The binder covers a surface of the ribosomal RNA methyltransferase RsmD that takes in the end of a helix, several neighbouring loops and a stretch of arginine-rich strand. Every structure and every effect on binding described here is computed, not measured.

Target sequence: MTRIIGGNVGGRRIQAPPGGSTRPTSDRVREALFSALESQLGTLAGRRFLDLYAGSGAVGLEARSRGAATVTLVEQDRAVAGLIRGNCRSLGLSNVTVVQQAVERWAGRPSGDVAFDAVFADPPYLVAADVVAAVLVTLAEHGHLAPAALMVLERSRRDPAWTWPQGFRELRARRYGETMLWYGLAP

Starting design, a minibinder of 93 residues: NQQQIERQLQQLRQRLRQLVRQAGRNPDDYKFNLKVRPEDPDEEGDDGDGNLLLGAAPRNPRDTPAPLLIQLYDEIDEFKKEFREQRRRQQQQ

A model of the two together, with the target as the first chain:
């Protein structure tokens, strides 16, 4: 159903969680996302990538395929986290860490000297904007974010306009149908 | 005026390189992606800076002080503001 688009395992399929009314990030939005990330960063090579609220892992696994040095995916649901791990094995991808934990709790853990260069977050629509903002501040406070780490937040077009928390810098917002991608920089 | 835009982007590049040098760093250790990006027919909206893609990133992310990156993006933001104003005036002619 879902496919890695580019990079070392481009064209390979991955398993996605069983269907429902929830829609994953489309291939087209994911292609636009990575085009923007690579343009902004120059390359994913040598970068540490964090995929929050990872779902099927399509975004984080795409980053790994396109050359991110390491990828960490945080997903609370046990079955979904297991599915991400299965996709990693099927694709033969190394340097991928799947963390089964609520993002809000994981953000408050010590970084262990791992600071991420780029972060993608696609919180479920029931997660309030102020909760998402608190997660981002907590990540910064606990050392998870490299200086000026590239932040991307996926929202619905129907959500109120996103405002980056104090210390973060707004770069731009882009719309693709019902999907909004908000780009920013960590402190 | 495409030639004017490219000249402005080159001037921005030189200013960013100067900021890096003034911070005691080697400008060649940074990537400055300053270009007119192709139109994306699936992208909606227009924030007034047209098809500009302006970014600065260190080649080694482990070796870059936060104040320098903030300075670089302050300069990029100022360029975007000036560019949006210039486009607005030209479109009114």
């Amino acid at each position: 159903m879902t496919r890695i688009i580019g990079g070392n395992v481009g064209g390979r399929r991955i398993q996605a969680p069983p269907g429902g009314s929830t829609r994953p990030t489309s291939d087209r939005v994911r292609e636009a996302l990575f085009s923007a990330l690579e343009s902004q960063l120059g390359t994913l090579a040598g970068r540490r990538f964090l995929d929050l609220y990872a779902g099927s892992g399509a975004v984080g696994l795409e980053a790994r395929s396109r050359g991110a040095a390491t990828v960490t995916l945080v997903e609370q649901d046990r079955a979904v986290a297991g599915l991400i791990r299965g996709n990693c094995r099927s694709l033969g991808l190394s340097n991928v860490t799947v963390v089964q934990q609520a993002v809000e709790r994981w953000a408050g853990r010590p970084s262990g000297d791992v600071a991420f260069d780029a972060v993608f977050a696609d919180p479920p629509y029931l997660v309030a904007a102020d909760v998402v903002a608190a997660v981002l501040v907590t990540l910064a406070e606990h050392g998870h974010l490299a200086p000026a780490a590239l932040m991307v937040l996926e929202r619905s077009r129907r959500d109120p306009a996103w405002t980056w928390p104090q210390g973060f810098r707004e770069l731009r917002a882009r719309r693709y149908g019902e999907t909004m991608l908000w780009y920013g920089l960590a402190p | 005026n495409q030639q004017q835009i490219e000249r402005q982007l080159q001037q921005l590049r030189q200013r960013l390189r100067q900021l890096v040098r003034q911070a005691g760093r080697n400008p060649d250790d940074y990537k400055f992606n300053l270009k007119v990006r192709p139109e994306d027919p699936d992208e909606e909206g227009d924030d007034g800076d047209g098809n500009l893609l302006l970014g600065a990133a260190p080649r080694n992310p482990r070796d870059t002080p936060a104040p320098l990156l903030i300075q670089l993006y302050d300069e990029i933001d100022e360029f975007k503001k000036e560019f949006r104003e210039q486009r607005r005036r030209q479109q009114q002619q």

## L54→K

Q: After L54→K, in the binder's second strand, is the binder predicted to attach better than before?

A: No, it is predicted to attach less well. A hydrophobic side chain gives way to a charged one, but neither design settles into a reliable position on the target, so no contacts explain the loss. L54 stays.

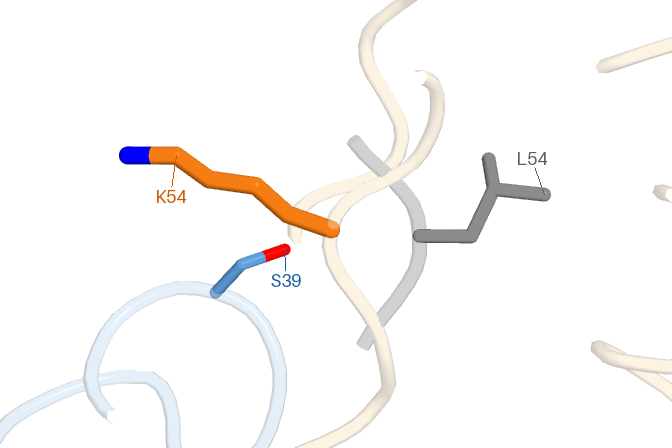
L54→K near target S39, with the old binder laid onto the new pose, the old side chain in gray, the new one in orange and the target in blue. Throughout, dashed lines are the polar contacts of just the one model drawn; some don't hold up in repeat predictions, and the text doesn't count them.

## L54→I

Q: Is L54→I expected to help or harm binding?

A: Neither, really, in the prediction. Isoleucine keeps leucine's size and hydrophobic character, and the binder's placement remains uncertain. The starting sequence is still the best design so far.

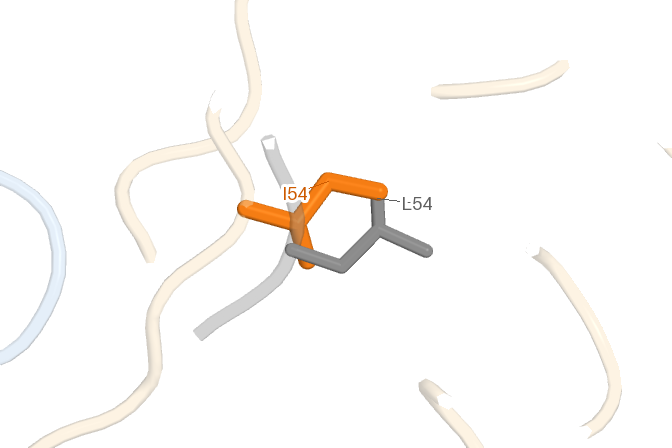
L54→I, with no target residue near enough to be drawn.

## K31→H

Q: Briefly, what does K31→H, in the binder's first strand, do to predicted binding?

A: It improves it greatly. The binder now takes up a well-defined position, with H31 hydrogen bonding to the backbone of target S39 and resting against target L41 and G42. A compact, mostly neutral ring plausibly fits this helix end better than a long, charged lysine. This variant becomes the best design so far.

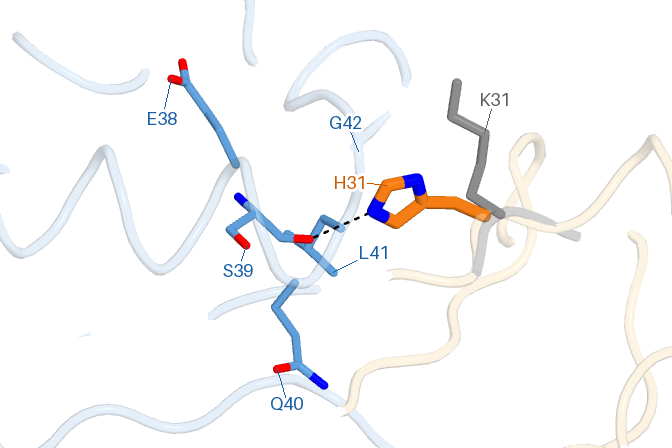
K31→H beside target E38, S39, Q40, L41 and G42.

## I70→F

Q: With I70→F in its second helix, is the binder modelled to bind more tightly than the best design so far?

A: Yes, it is modelled to bind more tightly. Isoleucine only grazes target R169, whereas phenylalanine lies against target P147, A148 and P187. The larger ring seems to reach a nonpolar patch that isoleucine misses. F70 is carried forward with H31.

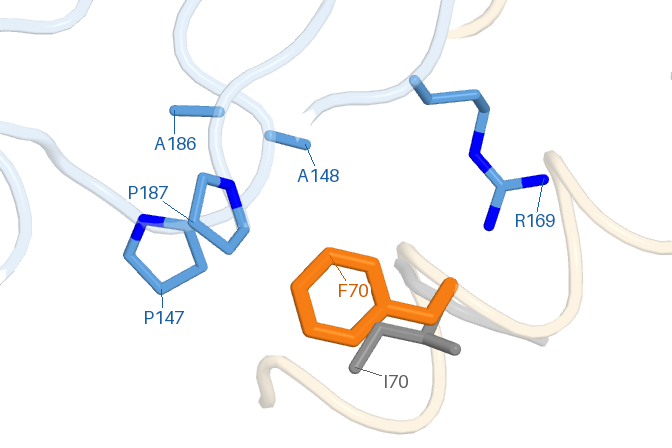
I70→F among target P147, A148, R169, A186 and P187.

## R62→Q

Q: Does the loop mutation R62→Q reduce the binder's predicted affinity?

A: Yes, predicted affinity seems to decrease. Arginine forms a salt bridge with target D117, hydrogen bonds to the backbone of target G46 and lies against target R48. Glutamine keeps only the last contact. The two lost bonds apparently outweigh any relief from having two positive charges close together, so R62 stays.

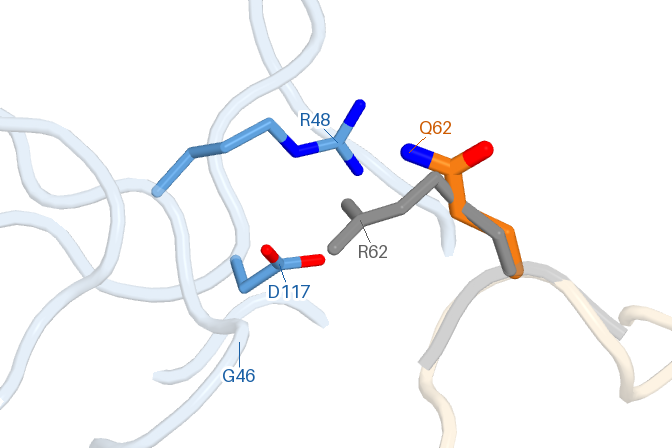
R62→Q with target G46, R48 and D117.

## E44→Q

Q: E44→Q, in a binder loop: keep or toss, as far as predicted binding goes?

A: Either, since computed binding hardly moves. The salt bridges to target R157 and R175 disappear, but glutamine still leans on R175, keeps the backbone-to-backbone hydrogen bond with it, and adds a hydrogen bond to the backbone of target G177. The exchange may be roughly even. The best design so far retains E44.

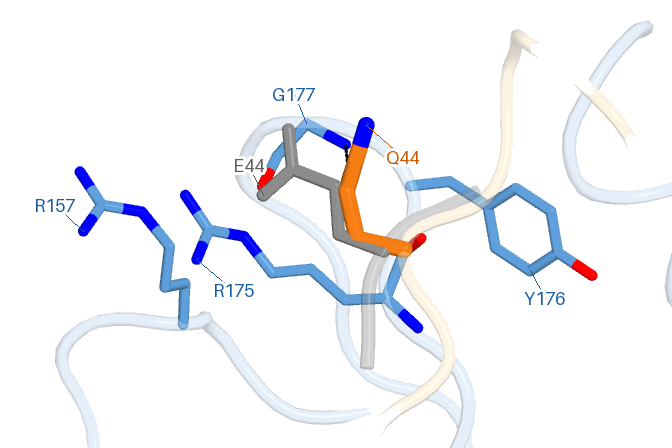
E44→Q with target R157, R175, Y176 and G177.

## N33→T

Q: After N33→T, in the first strand, should we expect the binder to attach better?

A: No, it is expected to attach about as before. Both small polar side chains hydrogen bond to the backbone of target S39, which may be why they are interchangeable. Threonine also presses against that serine, while binder F70 loses touch with target P147. N33 stays.

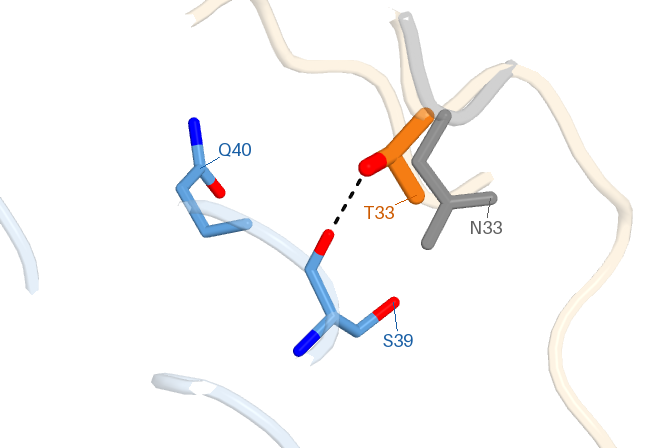
N33→T beside target S39 and Q40.

## K80→M

Q: Does K80→M, in the binder's second helix, help or harm modelled binding?

A: It harms it. Lysine donates a hydrogen bond to the backbone of target L171, which methionine cannot do, and the new side chain finds no lasting contact. Elsewhere, binder L53 meets target S39 and binder L69 leaves target P147. The missing hydrogen bond is a likely cause, and K80 is retained.

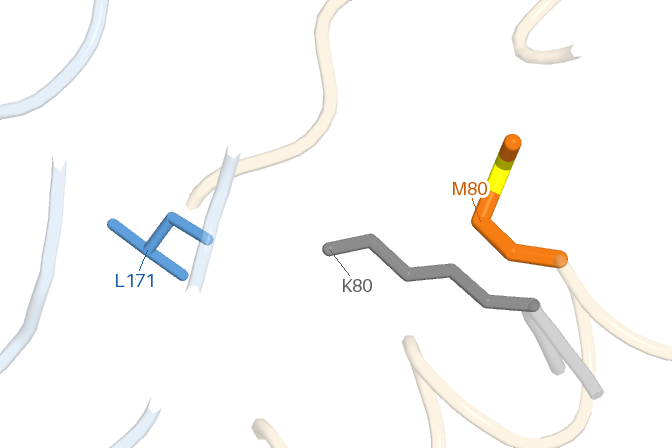
K80→M near target L171.

## H31→R

Q: How does H31→R affect computed binding?

A: It impairs it severely. Arginine still touches target G42 but gives up histidine's hydrogen bond to S39 and its contact with L41. Farther off, binder F70 loses target P147, and binder K80 loses its bond to target L171. With lysine and arginine both faring poorly, this site appears to disfavor long, positive side chains. H31 stays.

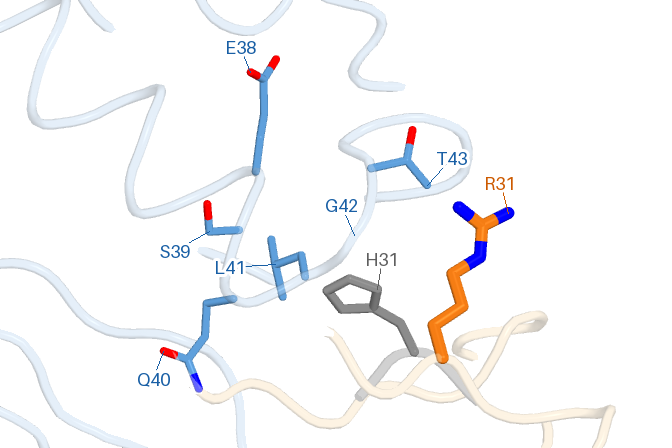
H31→R beside target residues E38 through T43.

## E44→P

Q: Is the E44→P variant predicted to bind more tightly than the best design so far?

A: No, predicted binding is essentially unchanged. Proline has neither a charge nor a backbone NH, and it merely brushes target R175, losing both salt bridges and the backbone hydrogen bond. Binder E43, however, shifts from target R174 to a salt bridge with R28 and a contact with R175, and binder L53 meets target R172. This rearrangement may compensate. The mutation is not adopted.

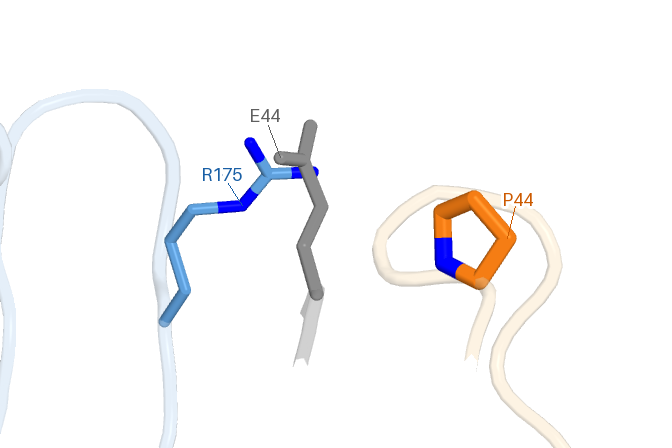
E44→P near target R175, with the old binder laid onto the new pose.

## D49→L

Q: Does D49→L, in a binder loop, reduce the computed affinity?

A: No, computed affinity seems to increase. The residue's own contacts do not explain why: aspartate only skims target L171, and leucine only skims target R172. The benefit may be indirect, as binder L53 gains contact with target S39 and the backbone of binder A56 bonds to target Q40. Binder Y73 also trades its hydrogen bond to target Q40 and contact with L171 for a contact with A148. L49 joins the best design so far.

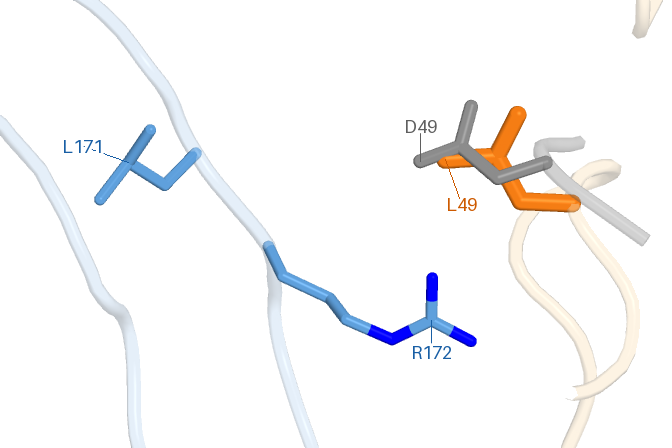
D49→L near target L171 and R172.

## L69→G

Q: Going by predicted binding, do we keep or toss L69→G, in the binder's second helix?

A: Toss, because predicted binding worsens sharply. Leucine sits against target P147 and A148, and with glycine the binder no longer has a dependable placement at all. Removing the side chain probably costs that nonpolar contact and may also loosen the helix.

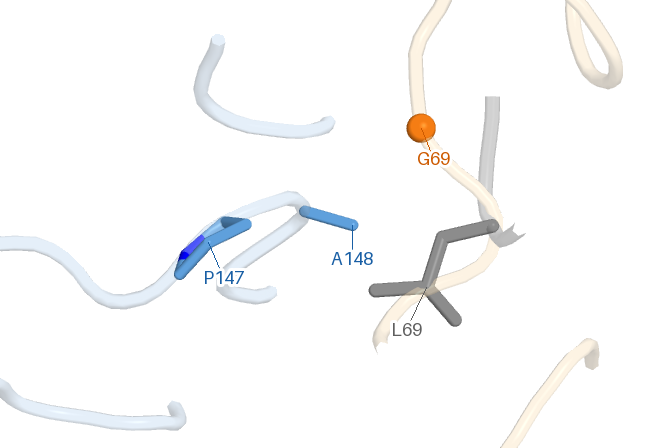
L69→G beside target P147 and A148, with the variant laid onto the earlier design's pose.

## A57→V

Q: With A57→V in its second strand, is the binder modelled to attach better than before?

A: No, it is modelled to attach far less well. Both side chains touch target L41, but with valine present, binder H31 loses its own contact with L41 and its hydrogen bonds to target S39 and G42. The extra bulk may crowd the histidine away from the helix end. A57 stays.

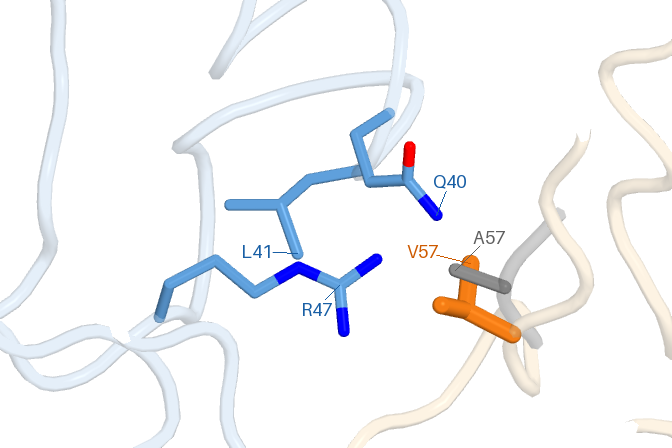
A57→V with target Q40, L41 and R47.

## R59→E

Q: Is R59→E, in a binder loop, predicted to help or harm binding?

A: It harms predicted binding badly. Glutamate might seem a natural partner for target R47, yet neither side chain makes more than glancing contact with it, so the local contacts offer no explanation. Binder H31 loses its hydrogen bond to target G42, and binder A56 loses its bond to target Q40, which suggests a wider shift. R59 is retained.

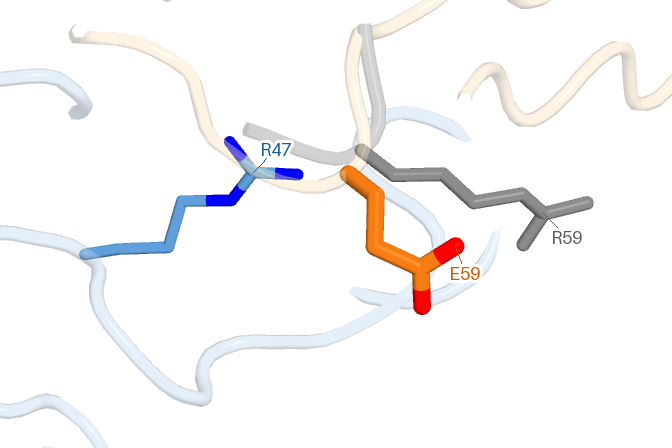
R59→E near target R47.

## F70→L

Q: Briefly, what does F70→L do to modelled binding?

A: It impairs it. Phenylalanine rests on target A148 and P187, while leucine, like isoleucine earlier, only grazes target R169. Binder Y73 regains its hydrogen bond to target Q40, but binder L53 loses its contact with target S39, and binder A56 and R62 lose their hydrogen bonds to target Q40 and G46. Neither aliphatic side chain seems to match the ring's reach, so F70 stays.

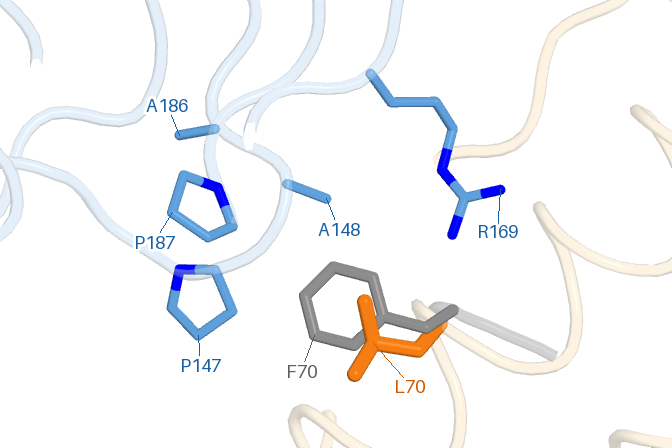
F70→L among target P147, A148, R169, A186 and P187.

## What the target asks of a binder

The best design overall carries K31→H, D49→L and I70→F. It is predicted to bind far better than the starting design, through a confidently modelled interface.

Final sequence: NQQQIERQLQQLRQRLRQLVRQAGRNPDDYHFNLKVRPEDPDEEGDDGLGNLLLGAAPRNPRDTPAPLLFQLYDEIDEFKKEFREQRRRQQQQ

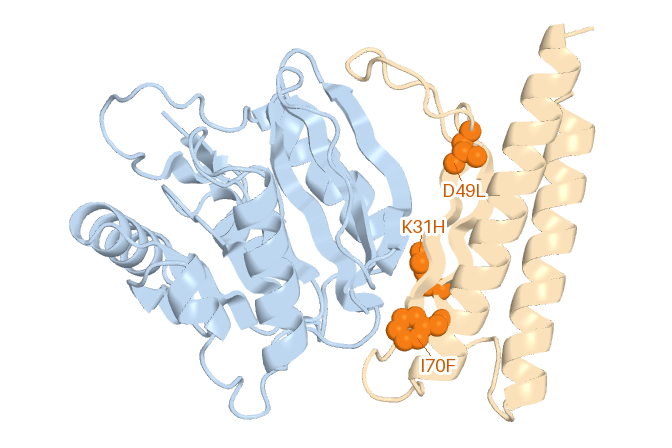
The whole final complex, with the target in pale blue, the binder in pale orange and the side chains that differ from the start as orange spheres.

At the target's helix end, S39 to G42, the predictions favor histidine at binder position 31, a small alanine at 57, and either asparagine or threonine at 33. On the target's nonpolar patch of P147, A148 and P187, they favor leucine at binder position 69 and an aromatic ring at 70. They also favor binder R62 and K80, which donate hydrogen bonds to the target backbone, with R62 additionally pairing with target D117.

Acidic binder residues meet the target's arginines: D42 with R28, E43 with R174, E44 with R175, D47 with R172, and D74 and D77 with R169. Of these, only position 44 is varied, and its charge appears dispensable. Binder L49 and R59 are favored despite little direct contact.

The predictions argue against long, positive side chains at binder position 31, added bulk at 57, charge reversal at 59, glycine at 69, aliphatic substitutes for the ring at 70, and the neutral replacements tried at 62 and 80.